A histidine on a helix of arginase, our target, offers a binder both a ring to lean on and nitrogens for hydrogen bonds. Nearby lie a patch of valines and several charged loops.

Target sequence: MPSALQHDITLIGAPTDAGGGRPGAGQGPQALRAAGLSAALQKLGWQVHDNGDLKGPPNPQRPPQDGYRHLDEVIAWNQIVHDAVLTELAQGRLPLLLGGDHSLAIGSLSAVARHCRAAGKTLRVLWLDAHADCNSRRTSPSANLHGMPLACLRGVGPAALTGLSGAVPALAADAVRQIGVRSVDAGEVALVHELGLTVFDMTALHTLGMREVMARALAGVDAQTHLHLSFDVDFLDPGLAPGVATTVRDGPTLAEARLCMQAIAASGRLGSLDVVELNPLLDEHQRTAALAVDLVATLFGAS

Starting binder: GKRIGSKTFETTFSFNVDEDADFDPEQYRQQILAALEDLQDDPNVEQDINVEVKVEPKPGFRVVHVHIIHTHYFLN

In silico complex, binder last:
Amino acid sequence: MPSALQHDITLIGAPTDAGGGRPGAGQGPQALRAAGLSAALQKLGWQVHDNGDLKGPPNPQRPPQDGYRHLDEVIAWNQIVHDAVLTELAQGRLPLLLGGDHSLAIGSLSAVARHCRAAGKTLRVLWLDAHADCNSRRTSPSANLHGMPLACLRGVGPAALTGLSGAVPALAADAVRQIGVRSVDAGEVALVHELGLTVFDMTALHTLGMREVMARALAGVDAQTHLHLSFDVDFLDPGLAPGVATTVRDGPTLAEARLCMQAIAASGRLGSLDVVELNPLLDEHQRTAALAVDLVATLFGAS
Amino acid sequence: GKRIGSKTFETTFSFNVDEDADFDPEQYRQQILAALEDLQDDPNVEQDINVEVKVEPKPGFRVVHVHIIHTHYFLN
């Protein structure tokens, strides 16, 4: 029994891919449930409430307008996600968002940031991702909002997204630690620099090792900290996790991914998480879904 | 105005490109410089930006290393 976490877990499905460039991430919640996520957590002794799937607009599959693809749909989904996550936090539960594409982190982390400000807690965010997710409409080559969530959370983007937490920026620069980054655009590098984001890219991982990276990423986490994990499944090496839309070579190994989850579990401060970008249409024998469930189980006490 | 103070920001960053990708380090360096210049519009700040881009070959891909040294000078 993990003694450091005492919250009931609430599963919240957000079955949308409106923020991404290809369909399939909207089937992520179903795939994670079919892989046995609830049963795996219950076997570890957790009380799990599955609130089902949120209802939002369909993916219109239209070209970009004014530098954003599907902006109205992404705004609507993030308002819905924000309200659902905030409700569970207010009940003292641990929200586990099942995505969907990574644009949903805007609503999820806006709710978490609002909650932490009201509770007087310090927010630390671990962002596990092959990508920096820090484009603006001016820097994005695709206009897809799943590449922009950190920029929005740092105050760069449409007002309906940047202001969703009730404060701009939703996240302070020193709250965020990006881990596993190995693919960025040139304008995105400029924004990572200008917005003061801390990145442990794959060179840092290869040089320091995952244990040292996690020690640095978790430095300063204490009893007043709410730790949020934004877990993009494309963080993982594609040889382990092919079921994602945007693969990038030379990602973390299975042993490194387990060390990462074990370090988060050992902190005792995990208060919320997102699991995003699982694309079952691109998976092989559901093995990406199964691995994601195994890594989440590690986070909650599996060995 | 005169420069009355400064603050220096430093970033190192790396990412992978495929072995056969059409990647030009100097073009990429110029794109970063242009993006950083475009982000700064405060008339009370001058800036000095140095960007280095180096490429390290690996089996099957290349690692691109970026080093930015960026100083803001505050004017009165």

The minibinder has 76 residues, so every three-digit position here, including that histidine, H193, belongs to the target. Each variant is compared with the parent, the best design so far. Nobody measured binding; all structures and outcomes are computed predictions.

## N16E and I68Y

If N16E and I68Y go into the binder, is the modelled complex more or less stable? Much less stable. N16, on the first strand, bonds to the backbones of R182 and R249; glutamate loses those bonds and brings its negative charge near D250. On the third strand, Y68 leaves H193 for V189 and A190. Either mutation could be responsible.

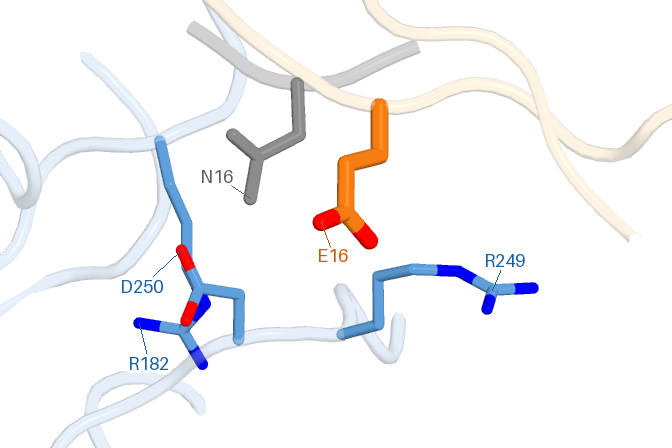
N16E beside R182, R249 and D250, with the old side chain gray, the new one orange and target residues blue. Each close-up shows one of several predicted models, with close polar atoms joined by dashes; the description keeps to bonds found in a majority of the models.

## T11V

If we swap in T11V, does the binder hold on any differently? Yes, its predicted hold is far weaker. Valine matches this first-strand threonine in size and still touches H193, but cannot hydrogen-bond to it. The missing hydroxyl is the likely reason.

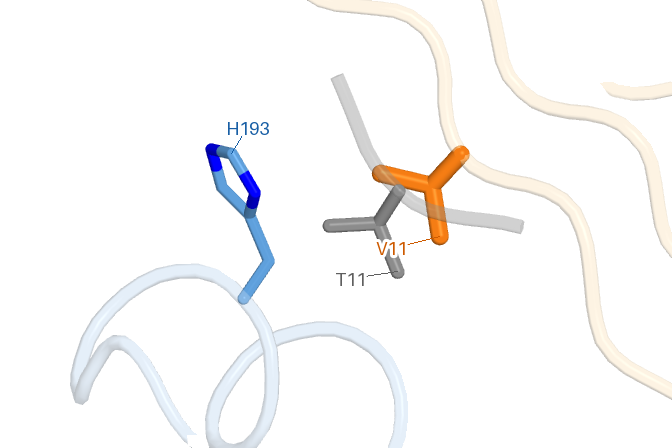
T11V beside the target's H193.

## T11Y and S14R

Do T11Y and S14R strengthen or weaken the modelled complex? They weaken it greatly. In the parent, T11 bonds to H193, and S14 to D201 and T203. Larger side chains may not fit along this strand, but the variant cannot be placed reliably, so its contacts are unknown.

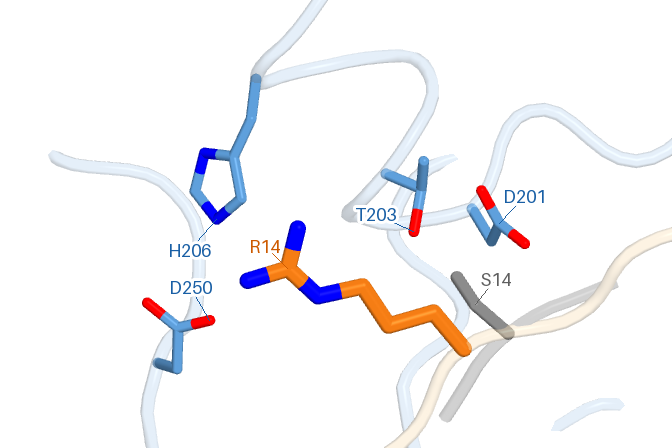
S14R with the target's D201, T203, H206 and D250.

## F13K

Would F13K count as an affinity-maturing mutation? No, it erodes predicted affinity. F13 reaches from the first strand to V181, V184, V189 and V199, whereas lysine meets only V192 and V199. Burying a charge among valines is probably costly.

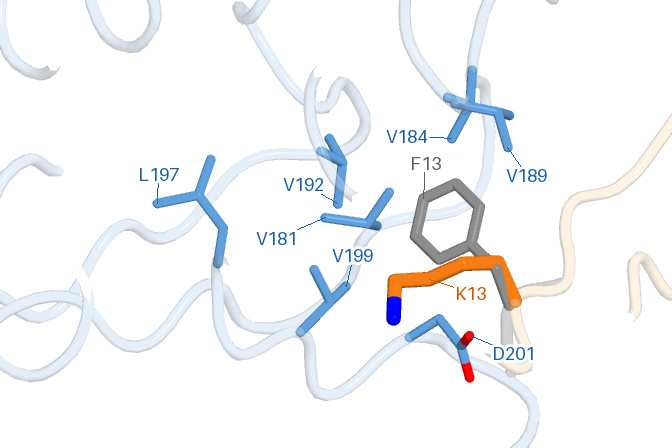
F13K among the target's V181, V184, V189, V192 and V199.

## D18N and I68A

With D18N and I68A, does the complex become more or less stable? Far less stable, the prediction says. Neutral asparagine cannot keep D18's salt bridge to R249, and alanine has less reach than the isoleucine resting on H193. No dependable arrangement emerges, and we cannot divide the blame.

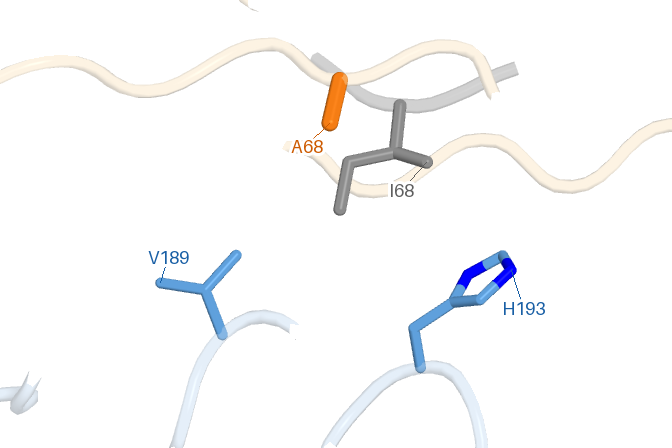
I68A near the target's V189 and H193.

## L36G

Does L36G change the binder's grip? Yes, the computed grip loosens sharply. L36, on the binder's helix, lies against A190 and H193, while glycine only grazes A190. T11 also loses H193. Glycine probably leaves a gap, and its flexibility may unsettle the helix.

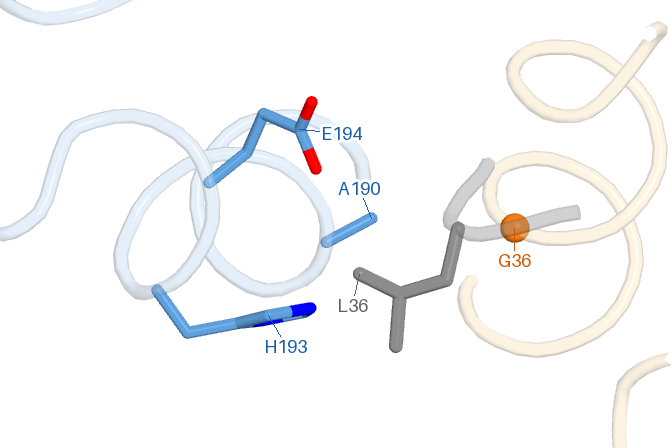
L36G opposite the target's A190, H193 and E194.

## F15S

Does F15S strengthen or weaken the complex? It strengthens it greatly in the prediction, and this variant becomes the parent. The first-strand phenylalanine lies across R182, S183 and V184; serine instead hydrogen-bonds to the backbone of V184. Elsewhere, I32 gains V189 and F61 gains R249. Shedding the ring may let the binder settle better against this loop.

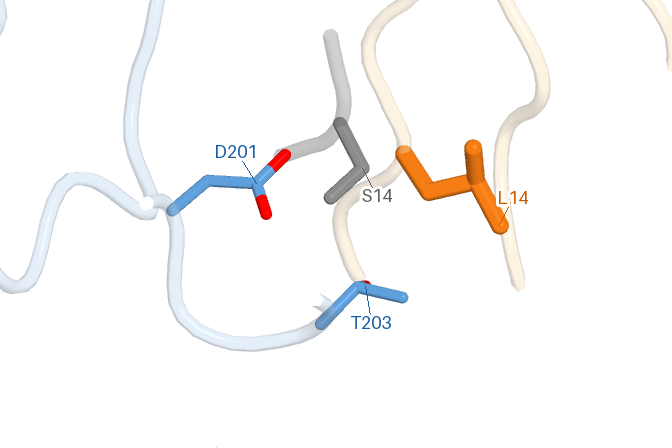
F15S alongside the target's R182, S183 and V184.

## D18S and L36E

Would D18S with L36E mature affinity? No, predicted affinity falls. S18 gives up the R249 salt bridge and finds no lasting partner. E36 keeps A190 but loses leucine's contacts with H193 and E194, perhaps repelled by the latter's negative charge. Both losses could contribute.

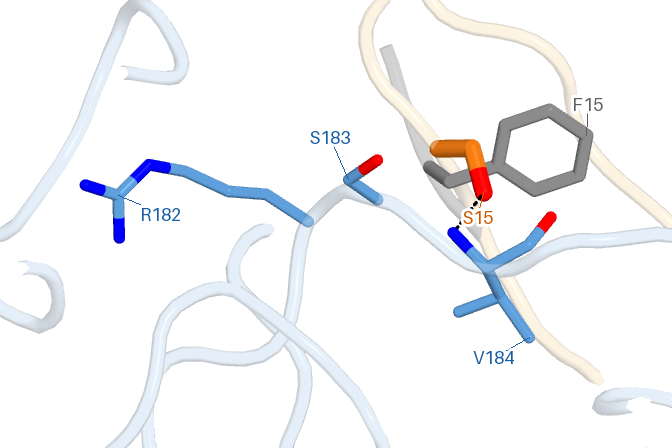
L36E with the target's V189, A190, H193 and E194.

## F9Q and A35V

If F9Q and A35V go in, is the modelled complex more or less stable? More stable, and both are carried forward. F9 only brushes H193, whereas glutamine rests on it and bonds to its backbone. On the binder's helix, A35 scarcely reaches G187 and A190, while valine sits against T139 and A190. Each seems to firm up a marginal contact, though neither is tested alone.

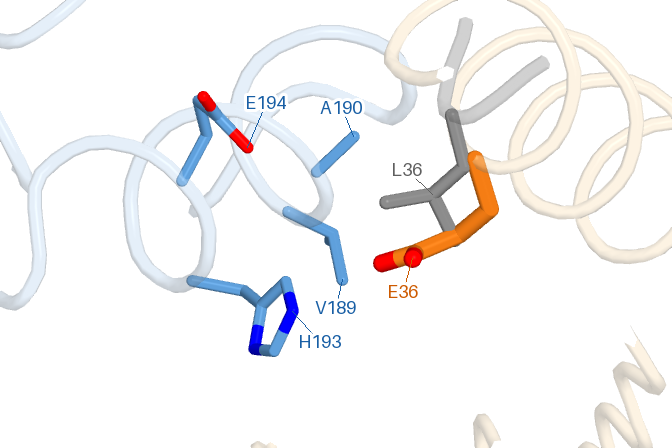
A35V near the target's T139, G187 and A190.

## L36H

With L36H swapped in, does the binder hold on differently? Yes, it is predicted to lose hold. Histidine retains leucine's contacts with A190 and H193 and adds a hydrogen bond to E194, so the contacts do not explain the result. Perhaps this position prefers a nonpolar side chain.

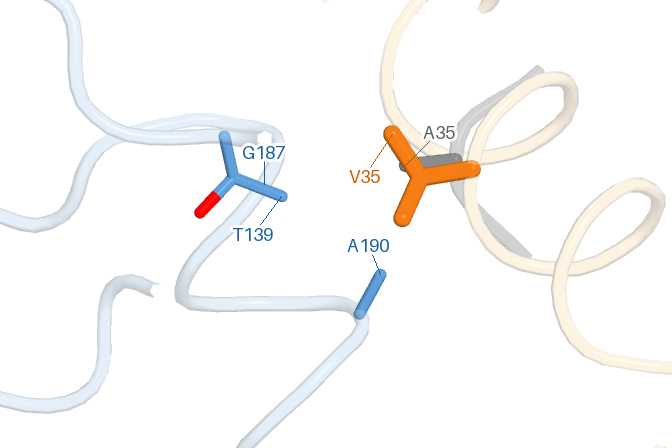
L36H facing the target's A190, H193 and E194.

## F13I and H72R

Do F13I and H72R make the computed complex stronger or weaker? Stronger, and both join the parent. Isoleucine keeps phenylalanine's contacts with V189, V192 and V199 and adds V184. On the third strand, H72 has no consistent partner, but arginine forms a salt bridge with E194. The gain may come from shape, charge or both.

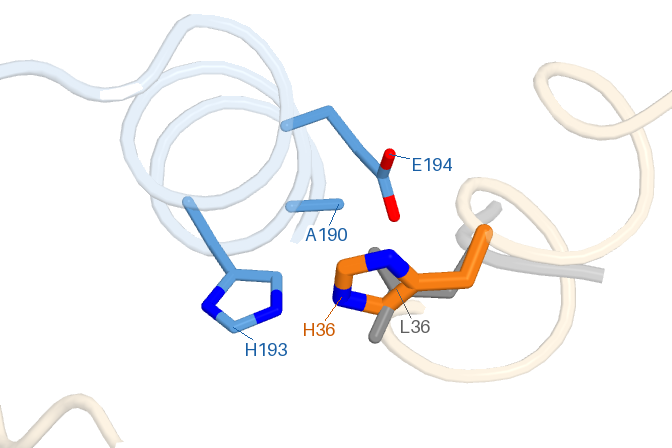

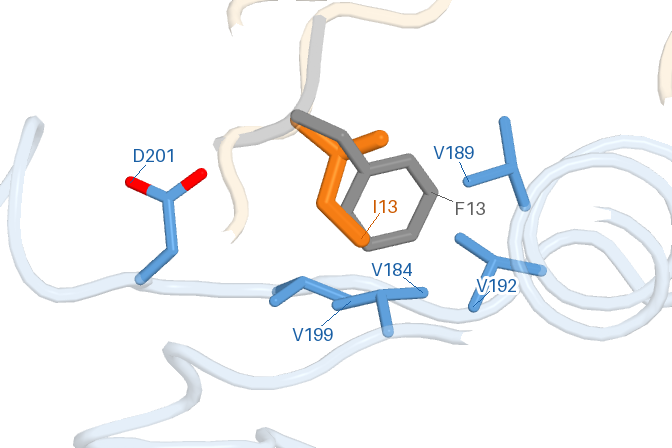

F13I among the target's V184, V189, V192 and V199.

## S15L and Y28F

Is pairing S15L with Y28F an affinity-maturing step? No, predicted affinity stays about flat, and the parent is kept. Both positions lose hydrogen bonds to the V184 backbone. Leucine still touches V184, however, and F28, on the binder's helix, adds D185 and V189 to its A186 contact. Extra packing may offset the lost bonds.

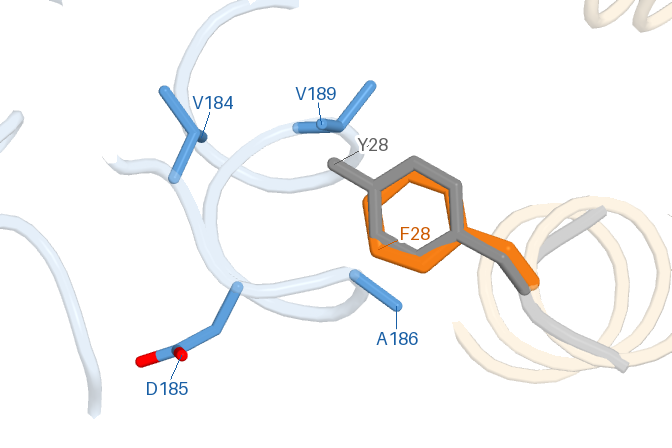
Y28F beside the target's V184, D185, A186 and V189.

## T11V and Y28T

Would T11V and Y28T leave the complex more or less stable? Less stable, as modelled. Valine again forfeits the hydrogen bond to H193. The short T28 loses tyrosine's bond to V184 and hardly reaches A186, so there is apparently no new packing to compensate.

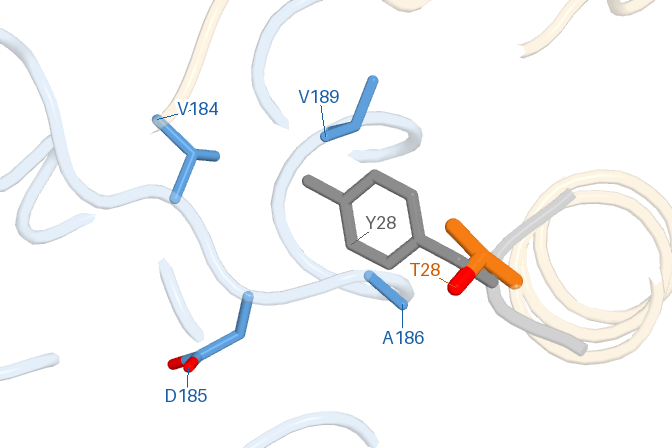
Y28T with the target's V184, D185, A186 and V189.

## I68Y

Does I68Y alone alter the binder's hold? Yes, the predicted hold weakens. Tyrosine leaves H193 to touch V189 and bond to its backbone, while Q9 and T11 lose their hydrogen bonds to H193. The larger ring probably disturbs the arrangement around the histidine.

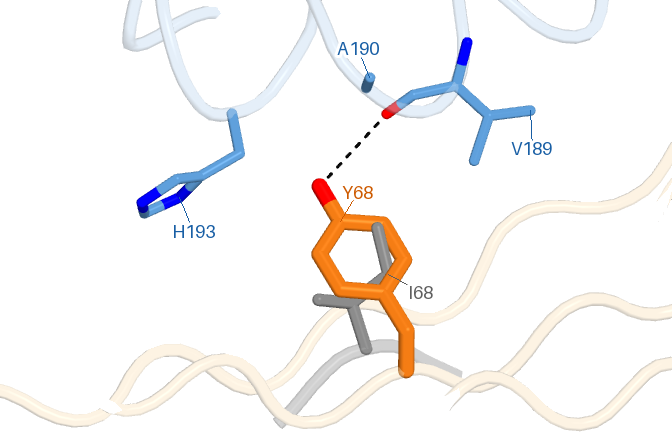
I68Y near the target's V189, A190 and H193.

## What arginase asks of a binder

The best design carries F9Q, F13I, F15S, A35V and H72R, and is predicted to bind far better than the start.

Its sequence: GKRIGSKTQETTISSNVDEDADFDPEQYRQQILAVLEDLQDDPNVEQDINVEVKVEPKPGFRVVHVHIIHTRYFLN

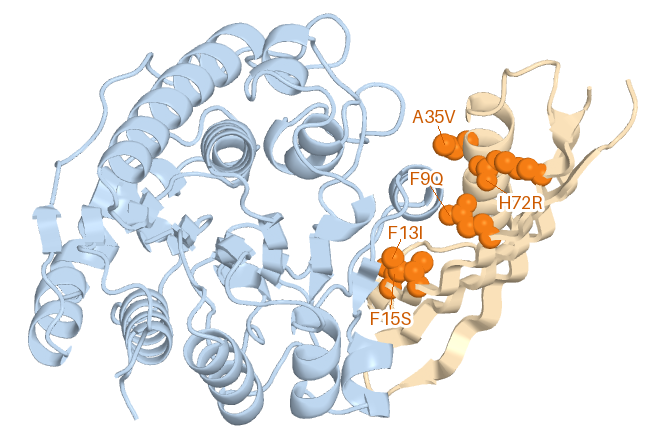
The whole final complex, with the target pale blue, the binder pale orange and side chains that differ from the start as orange spheres.

The predictions favor surrounding H193 with hydrogen-bond partners, especially threonine at binder position 11, and with aliphatic side chains, leucine at 36 and isoleucine at 68. They favor a hydrophobic residue at 13 for the valine patch, serine over phenylalanine at 15, and probably an aromatic ring at 28. Paired mutations give more tentative support to Q9, S14 and N16 for hydrogen bonds, V35 for packing, and D18 and R72 for salt bridges with R249 and E194.

They disfavor lysine among the valines, glycine or polar replacements at 36, tyrosine at 68, and possibly an acid near D250 or bulk at 14. A new hydrogen bond seems a poor trade when it costs the binder its existing contacts with H193.